User: What is this target, and where does the 80-residue minibinder sit on it?

Target: MTGPRVVPDRITLPPHRRVLPLLAVAAATVLTRLPPKHLCSILEHLRRNARPATVDQAAAARRAVVAVSLRCAGEGCLPRSVAAALLCRLHGTWPTWRTGVRTHPFAAHAWIEAHGQVIDEIHPAGTFTPMLTVAPERSSTKDRSVNSLTHNTVPPWGRT

Starting binder: MDDEEDEELYKRFLKYLSSKFGISESEAEKYFEIVFRYLSSSSSSDDDDDDDEDDEDFELAVLLFLLLFEFADYESAAAA

Reply: It is an actinomycete protein containing a C-terminal domain of the kind found in McjB, the microcin J25-processing protein. The site is a largely hydrophobic helical surface, including target Leu20, Leu23 and Leu90, bordered by histidines and arginines. Every structure and outcome here is computed, with nothing measured in a lab.

User: Is D3E a favourable substitution for binding?

Reply: It is predicted to be neutral. Binder Asp3, in helix 1, forms a salt bridge with target Arg17, while the longer glutamate finds no lasting partner. That bridge seems dispensable, and the starting binder remains the working design.

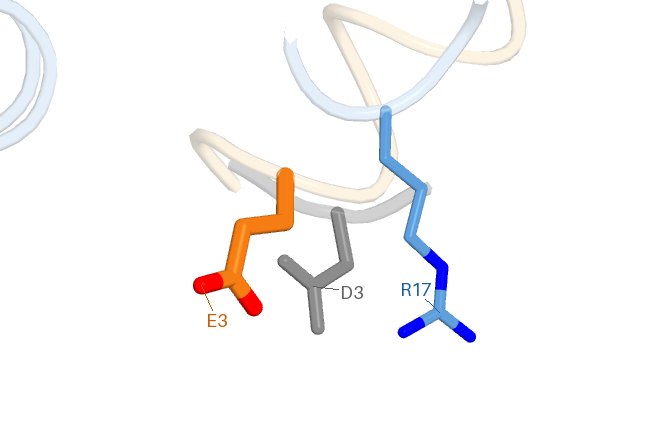
D3E is shown near target Arg17, with the old side chain gray, the new one orange and target residues blue. Each close-up shows one of several predicted models, with close polar atoms joined by dashes; some don't hold up in repeat predictions, and the text doesn't count them.

User: With S76K, is binding tightened or loosened?

Reply: Loosened, by the prediction. Binder Ser76, in helix 3, rests against target Asn49 and hydrogen-bonds to Arg89. The variant cannot be placed reliably, but a lysine beside that arginine may be repelled.

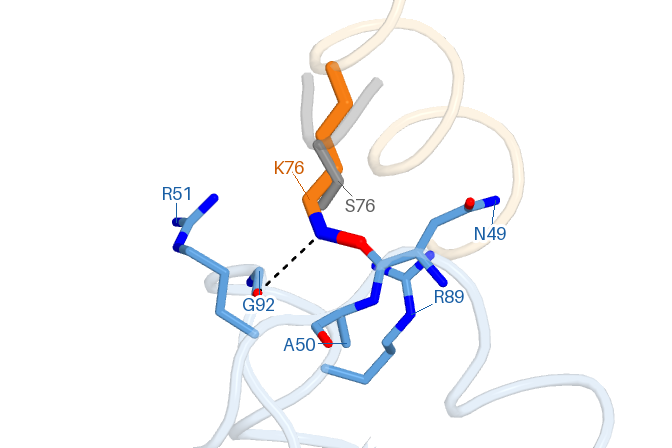
S76K is shown with nearby target residues including Asn49, Arg51 and Arg89.

User: Would E7K hurt how the binder sticks?

Reply: No, it is expected to help, and it joins the working design. Both side chains lie against target His16, but the pose shifts. In binder helix 1, Asp3 gains a hydrogen bond to target His16 and Tyr10 reaches target Pro15 and Val19, while some hydrophobic contacts elsewhere go. The benefit may come from this reseating.

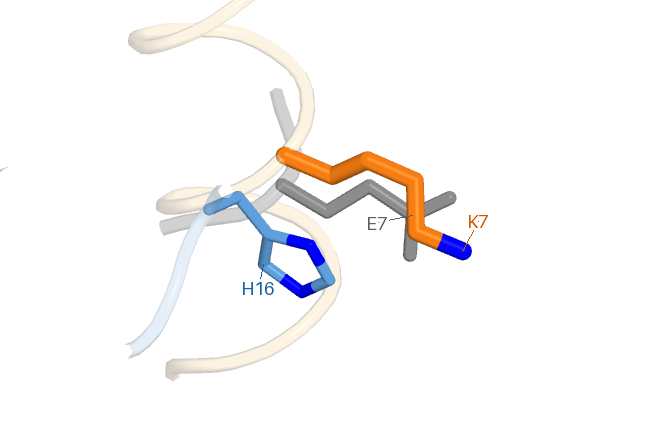
E7K is shown beside target His16.

User: Is binding diminished in the A77P variant?

Reply: Yes, predicted binding falls sharply. Binder Ala77 only grazes target Asn49, and the variant has no dependable pose. Proline lacks a backbone amide hydrogen and may distort the end of helix 3.

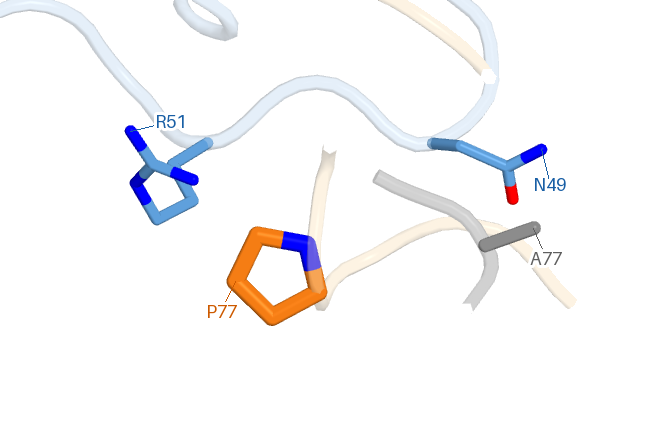
A77P is overlaid on the earlier design's pose, near target Asn49 and Arg51.

User: Is D2F+L68M a favourable change?

Reply: No, it is computed to be very unfavourable. Binder Asp2 in helix 1 brushes target Ala60, and binder Leu68 in helix 3 brushes target Leu20, Leu23 and Leu90. The variant's placement is uncertain, and neither substitution can be blamed alone.

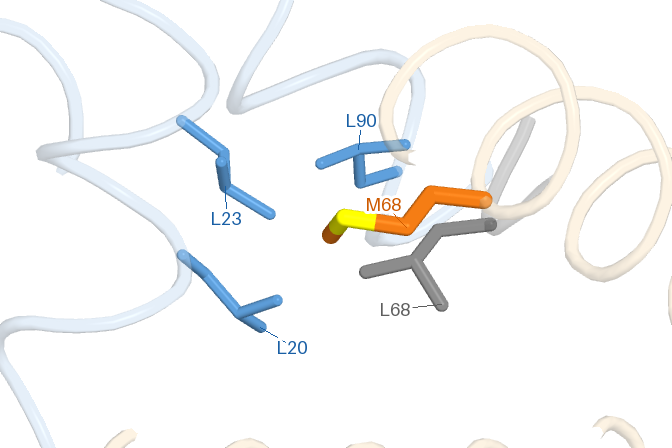
L68M is shown with target Leu20, Leu23 and Leu90.

User: Does F36D tighten or loosen binding?

Reply: It tightens modelled binding greatly and is carried forward. Binder Phe36, in helix 2, lies against target Arg10, Arg18 and Leu22. Aspartate forms a salt bridge with that Arg18, which binder Glu33 gives up, and binder Phe58 gains contact with target Ala26. An acid probably suits this positively charged edge better than an aromatic ring.

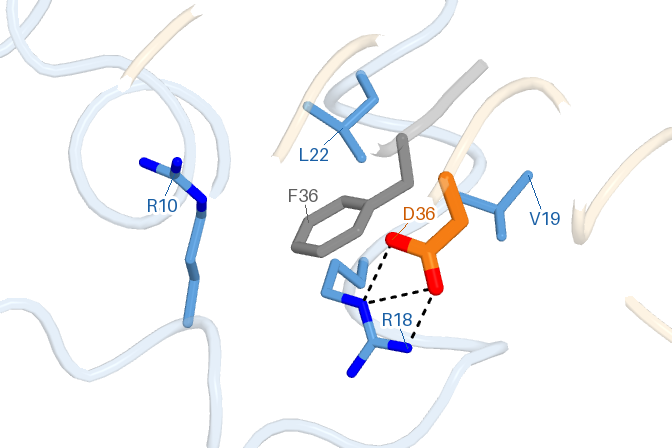
F36D is shown with target Arg10, Arg18, Val19 and Leu22.

User: Would A61S+D73K hurt binding?

Reply: Yes, it is predicted to hurt badly, leaving no trustworthy pose. In helix 3, binder Ala61 skims target Leu23 and Ala26, while binder Asp73 hydrogen-bonds to target Asn49 and pairs with Arg89. Charge reversal is a plausible cause, but the two substitutions are not separated.

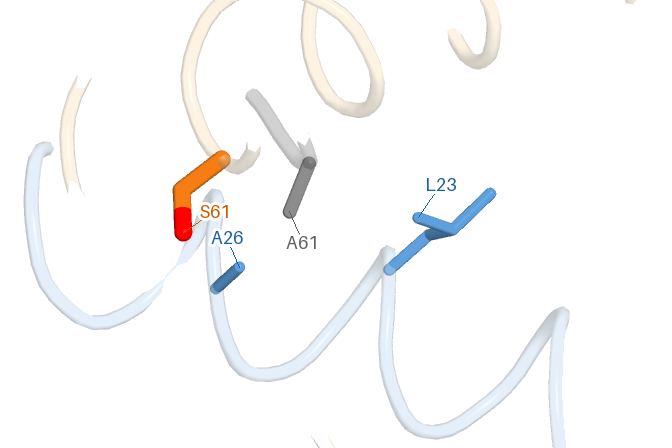
A61S is overlaid on the earlier design's pose, near target Leu23 and Ala26.

User: With binder Asp36 now in place, does A77P diminish binding?

Reply: Yes, the computed loss is large. Proline loses alanine's light touch on target Asn49, and neighbouring binder Ser76 lets go of target Asn49 and Arg89. That fits a disturbed helix end.

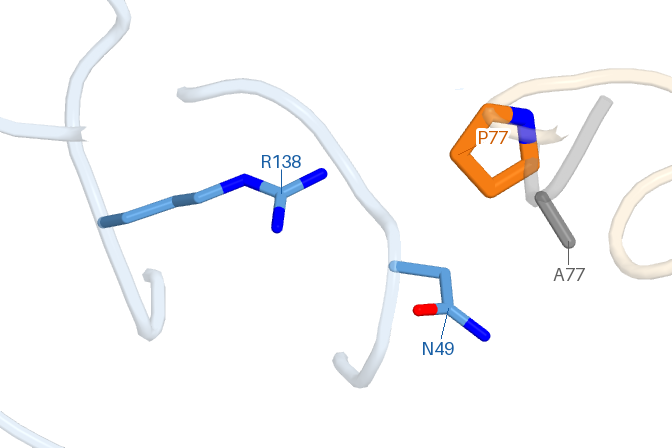
A77P is shown with target Asn49 and Arg138.

User: Could you say whether L9V is favourable?

Reply: It is strongly unfavourable in the prediction. Binder Leu9, in helix 1, nestles against target Leu20 and His91. The variant's contacts are uncertain, but valine may be too short, and it is also less suited to helices.

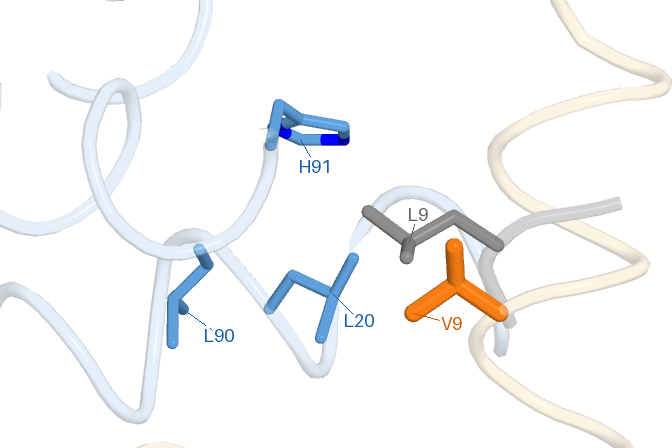
L9V is shown with target Leu20, Leu90 and His91.

User: With V35R, is binding tighter or looser?

Reply: Much looser, as modelled. Binder Val35, in helix 2, covers target Leu23, whereas arginine holds no stable contact. The pose shifts, and binder Phe58 leaves target Ala26 and Thr29. A long, charged side chain probably fits this nonpolar spot poorly.

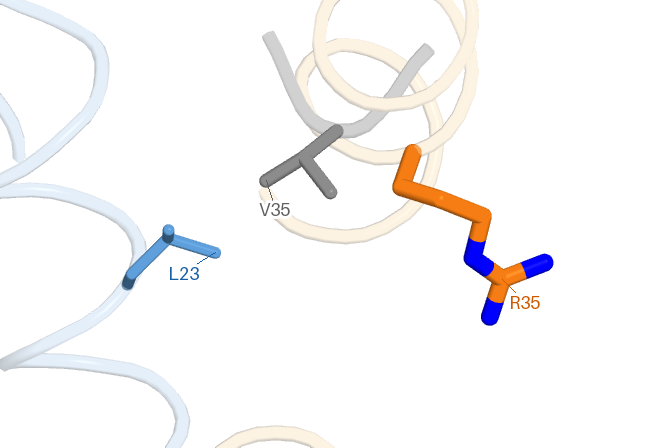
V35R is shown beside target Leu23.

User: Would Y10R hurt the binder's hold?

Reply: Yes, it is expected to hurt severely. Binder Tyr10 spreads across target Pro15, His16 and Val19. No reliable pose emerges with arginine, which presumably cannot replace the ring's broad packing.

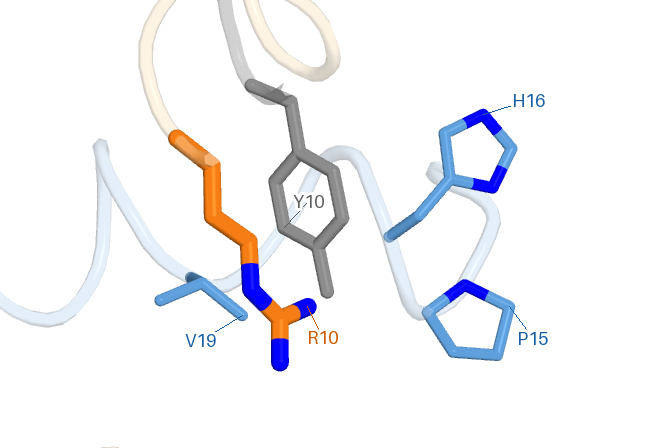
Y10R is shown with target Pro15, His16 and Val19.

User: Is binding diminished with F13Y?

Reply: Yes, predicted binding is greatly diminished. In binder helix 1, tyrosine keeps phenylalanine's contacts with target Leu20 and Leu90, adding a hydrogen bond to the latter's backbone. Binder Leu68 gains packing, but binder Phe58 loses target Ala26 and Thr29, and binder Phe65 loses target Leu90. Accommodating the hydroxyl may cost more than its bond repays.

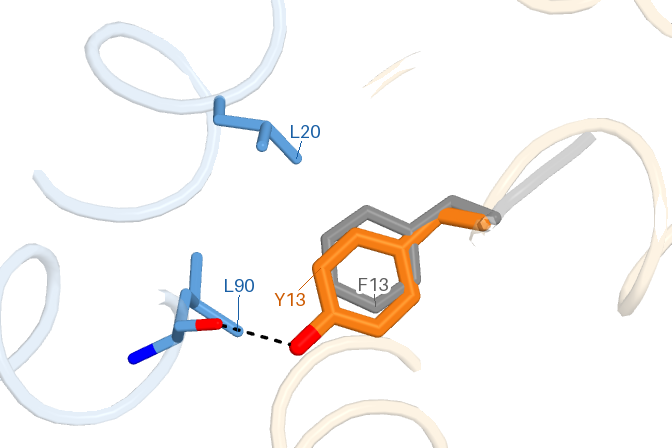
F13Y is shown with target Leu20 and Leu90.

User: Is F58M favourable for binding?

Reply: It is computed to be neither favourable nor harmful, so phenylalanine stays. From binder helix 3, methionine still reaches target Ala26 and Val30, though not Thr29. A flexible hydrophobic side chain appears adequate here.

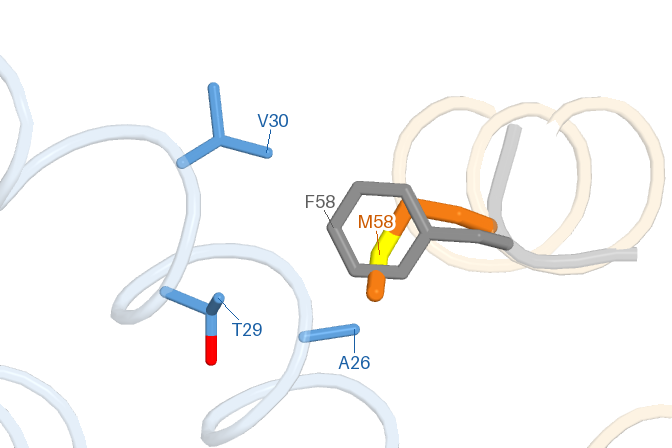
F58M is shown with target Ala26, Thr29 and Val30.

User: Does F69L tighten or loosen the interaction?

Reply: It loosens it, according to the prediction. Binder Phe69, in helix 3, sits against target Leu46 and Arg89. Leucine keeps both and adds target Leu90, so the contacts alone do not explain the loss.

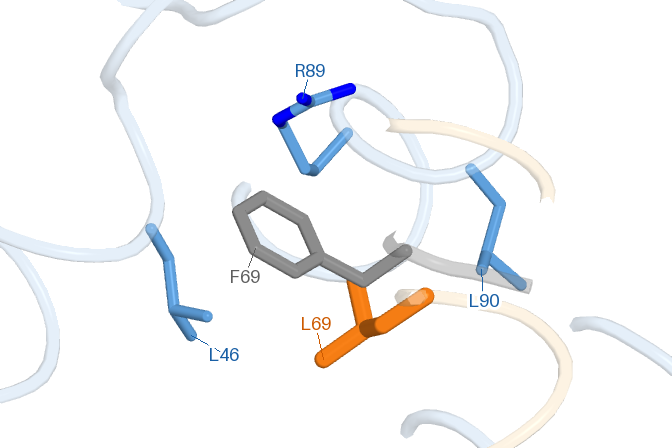
F69L is shown with target Leu46, Arg89 and Leu90.

User: Would F69M hurt?

Reply: Yes, a large loss is predicted. Methionine touches target Arg89 and Leu90 but misses Leu46, and binder Asp73 loses its hydrogen bond to target Asn49. Both replacements at this position suggest that the flat ring matters beyond its hydrophobicity.

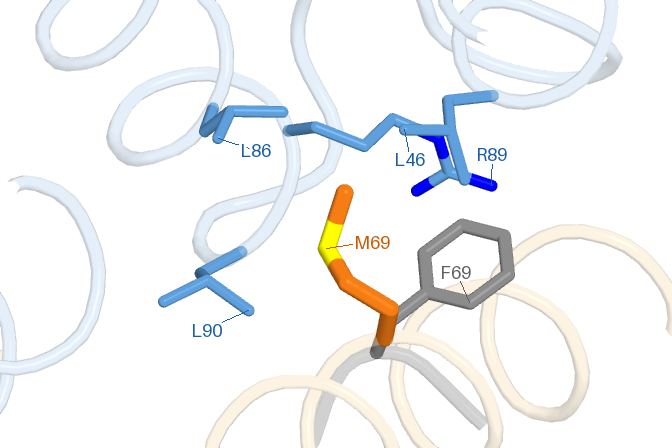
F69M is shown with target Leu46, Leu86, Arg89 and Leu90.

User: Is binding diminished in the Y10I variant?

Reply: Yes, modelled binding is weaker. Isoleucine keeps target His16 but loses Pro15 and Val19. Despite some new contacts elsewhere, binder Phe13 also leaves target Leu20 and Leu90. As with arginine, tyrosine's breadth seems to be missed.

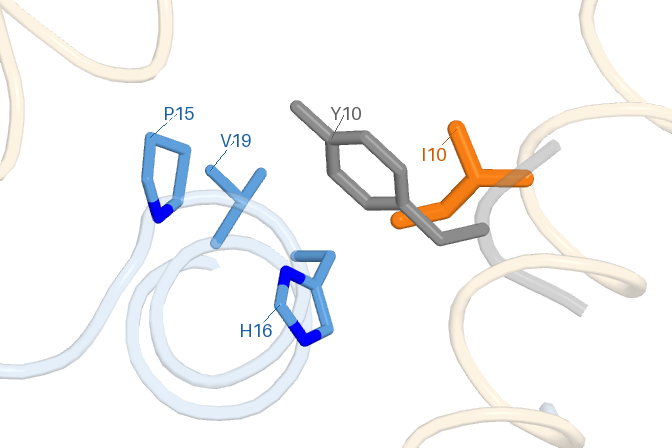
Y10I is shown with target Pro15, His16 and Val19.

User: Is S43E+S44A a favourable change?

Reply: Yes, it is predicted to be favourable, and both enter the working design. In helix 2, binder Ser43 only grazes target Leu70. Glutamate lies along target Leu22, Val25 and Ser69, hydrogen-bonds to that serine and makes a backbone-to-backbone hydrogen bond with Leu70. Binder Ala44 lightly touches target Arg5 and Leu70, where serine has no lasting contact. Glutamate's reach and alanine's preference for helices could both contribute.

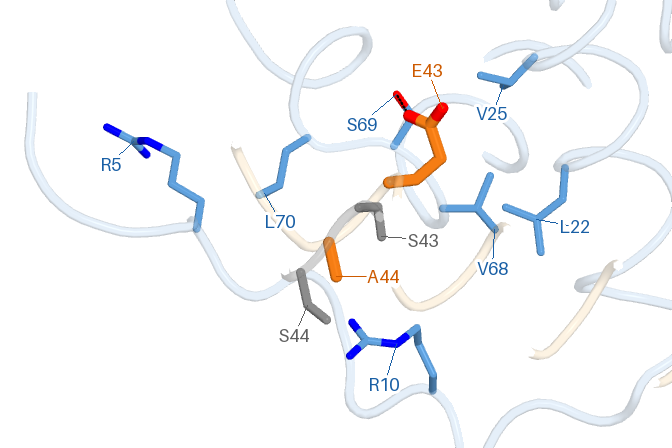
S43E+S44A is shown with target residues including Arg5, Leu22, Val25, Ser69 and Leu70.

User: Which design is best overall?

Reply: The one carrying E7K+F36D+S43E+S44A, which has a confidently modelled interface and far better predicted binding than the start.

Its sequence is: MDDEEDKELYKRFLKYLSSKFGISESEAEKYFEIVDRYLSSSEASDDDDDDDEDDEDFELAVLLFLLLFEFADYESAAAA

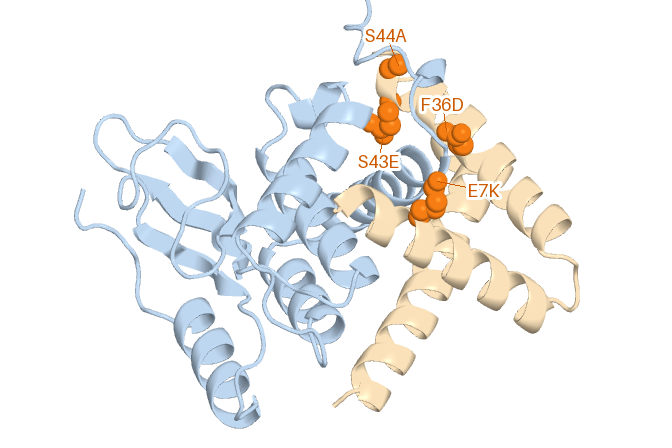
The final complex shows the target in pale blue and the binder in pale orange, with side chains that differ from the start as orange spheres.

User: What does this target want from a binder?

Reply: The predictions favour a hydrophobic centre. On the binder, that means Leu9 and Val35, rings at Tyr10, Phe13 and Phe69, and phenylalanine or methionine at position 58. Binder Phe65 also packs widely, though no variant tests it.

Around that centre, they favour binder Lys7 by target His16, binder Asp36 against target Arg18, and the binder pair Glu43 and Ala44 by the target's Ser69–Leu70 loop. They also favour keeping binder Asp73 and Ser76 facing target Asn49 and Arg89.

On the binder, they argue against proline at position 77, lysine near the target's Arg89, arginine at 35, a shorter side chain at 9, an added hydroxyl at 13, and losing the rings at 10 and 69.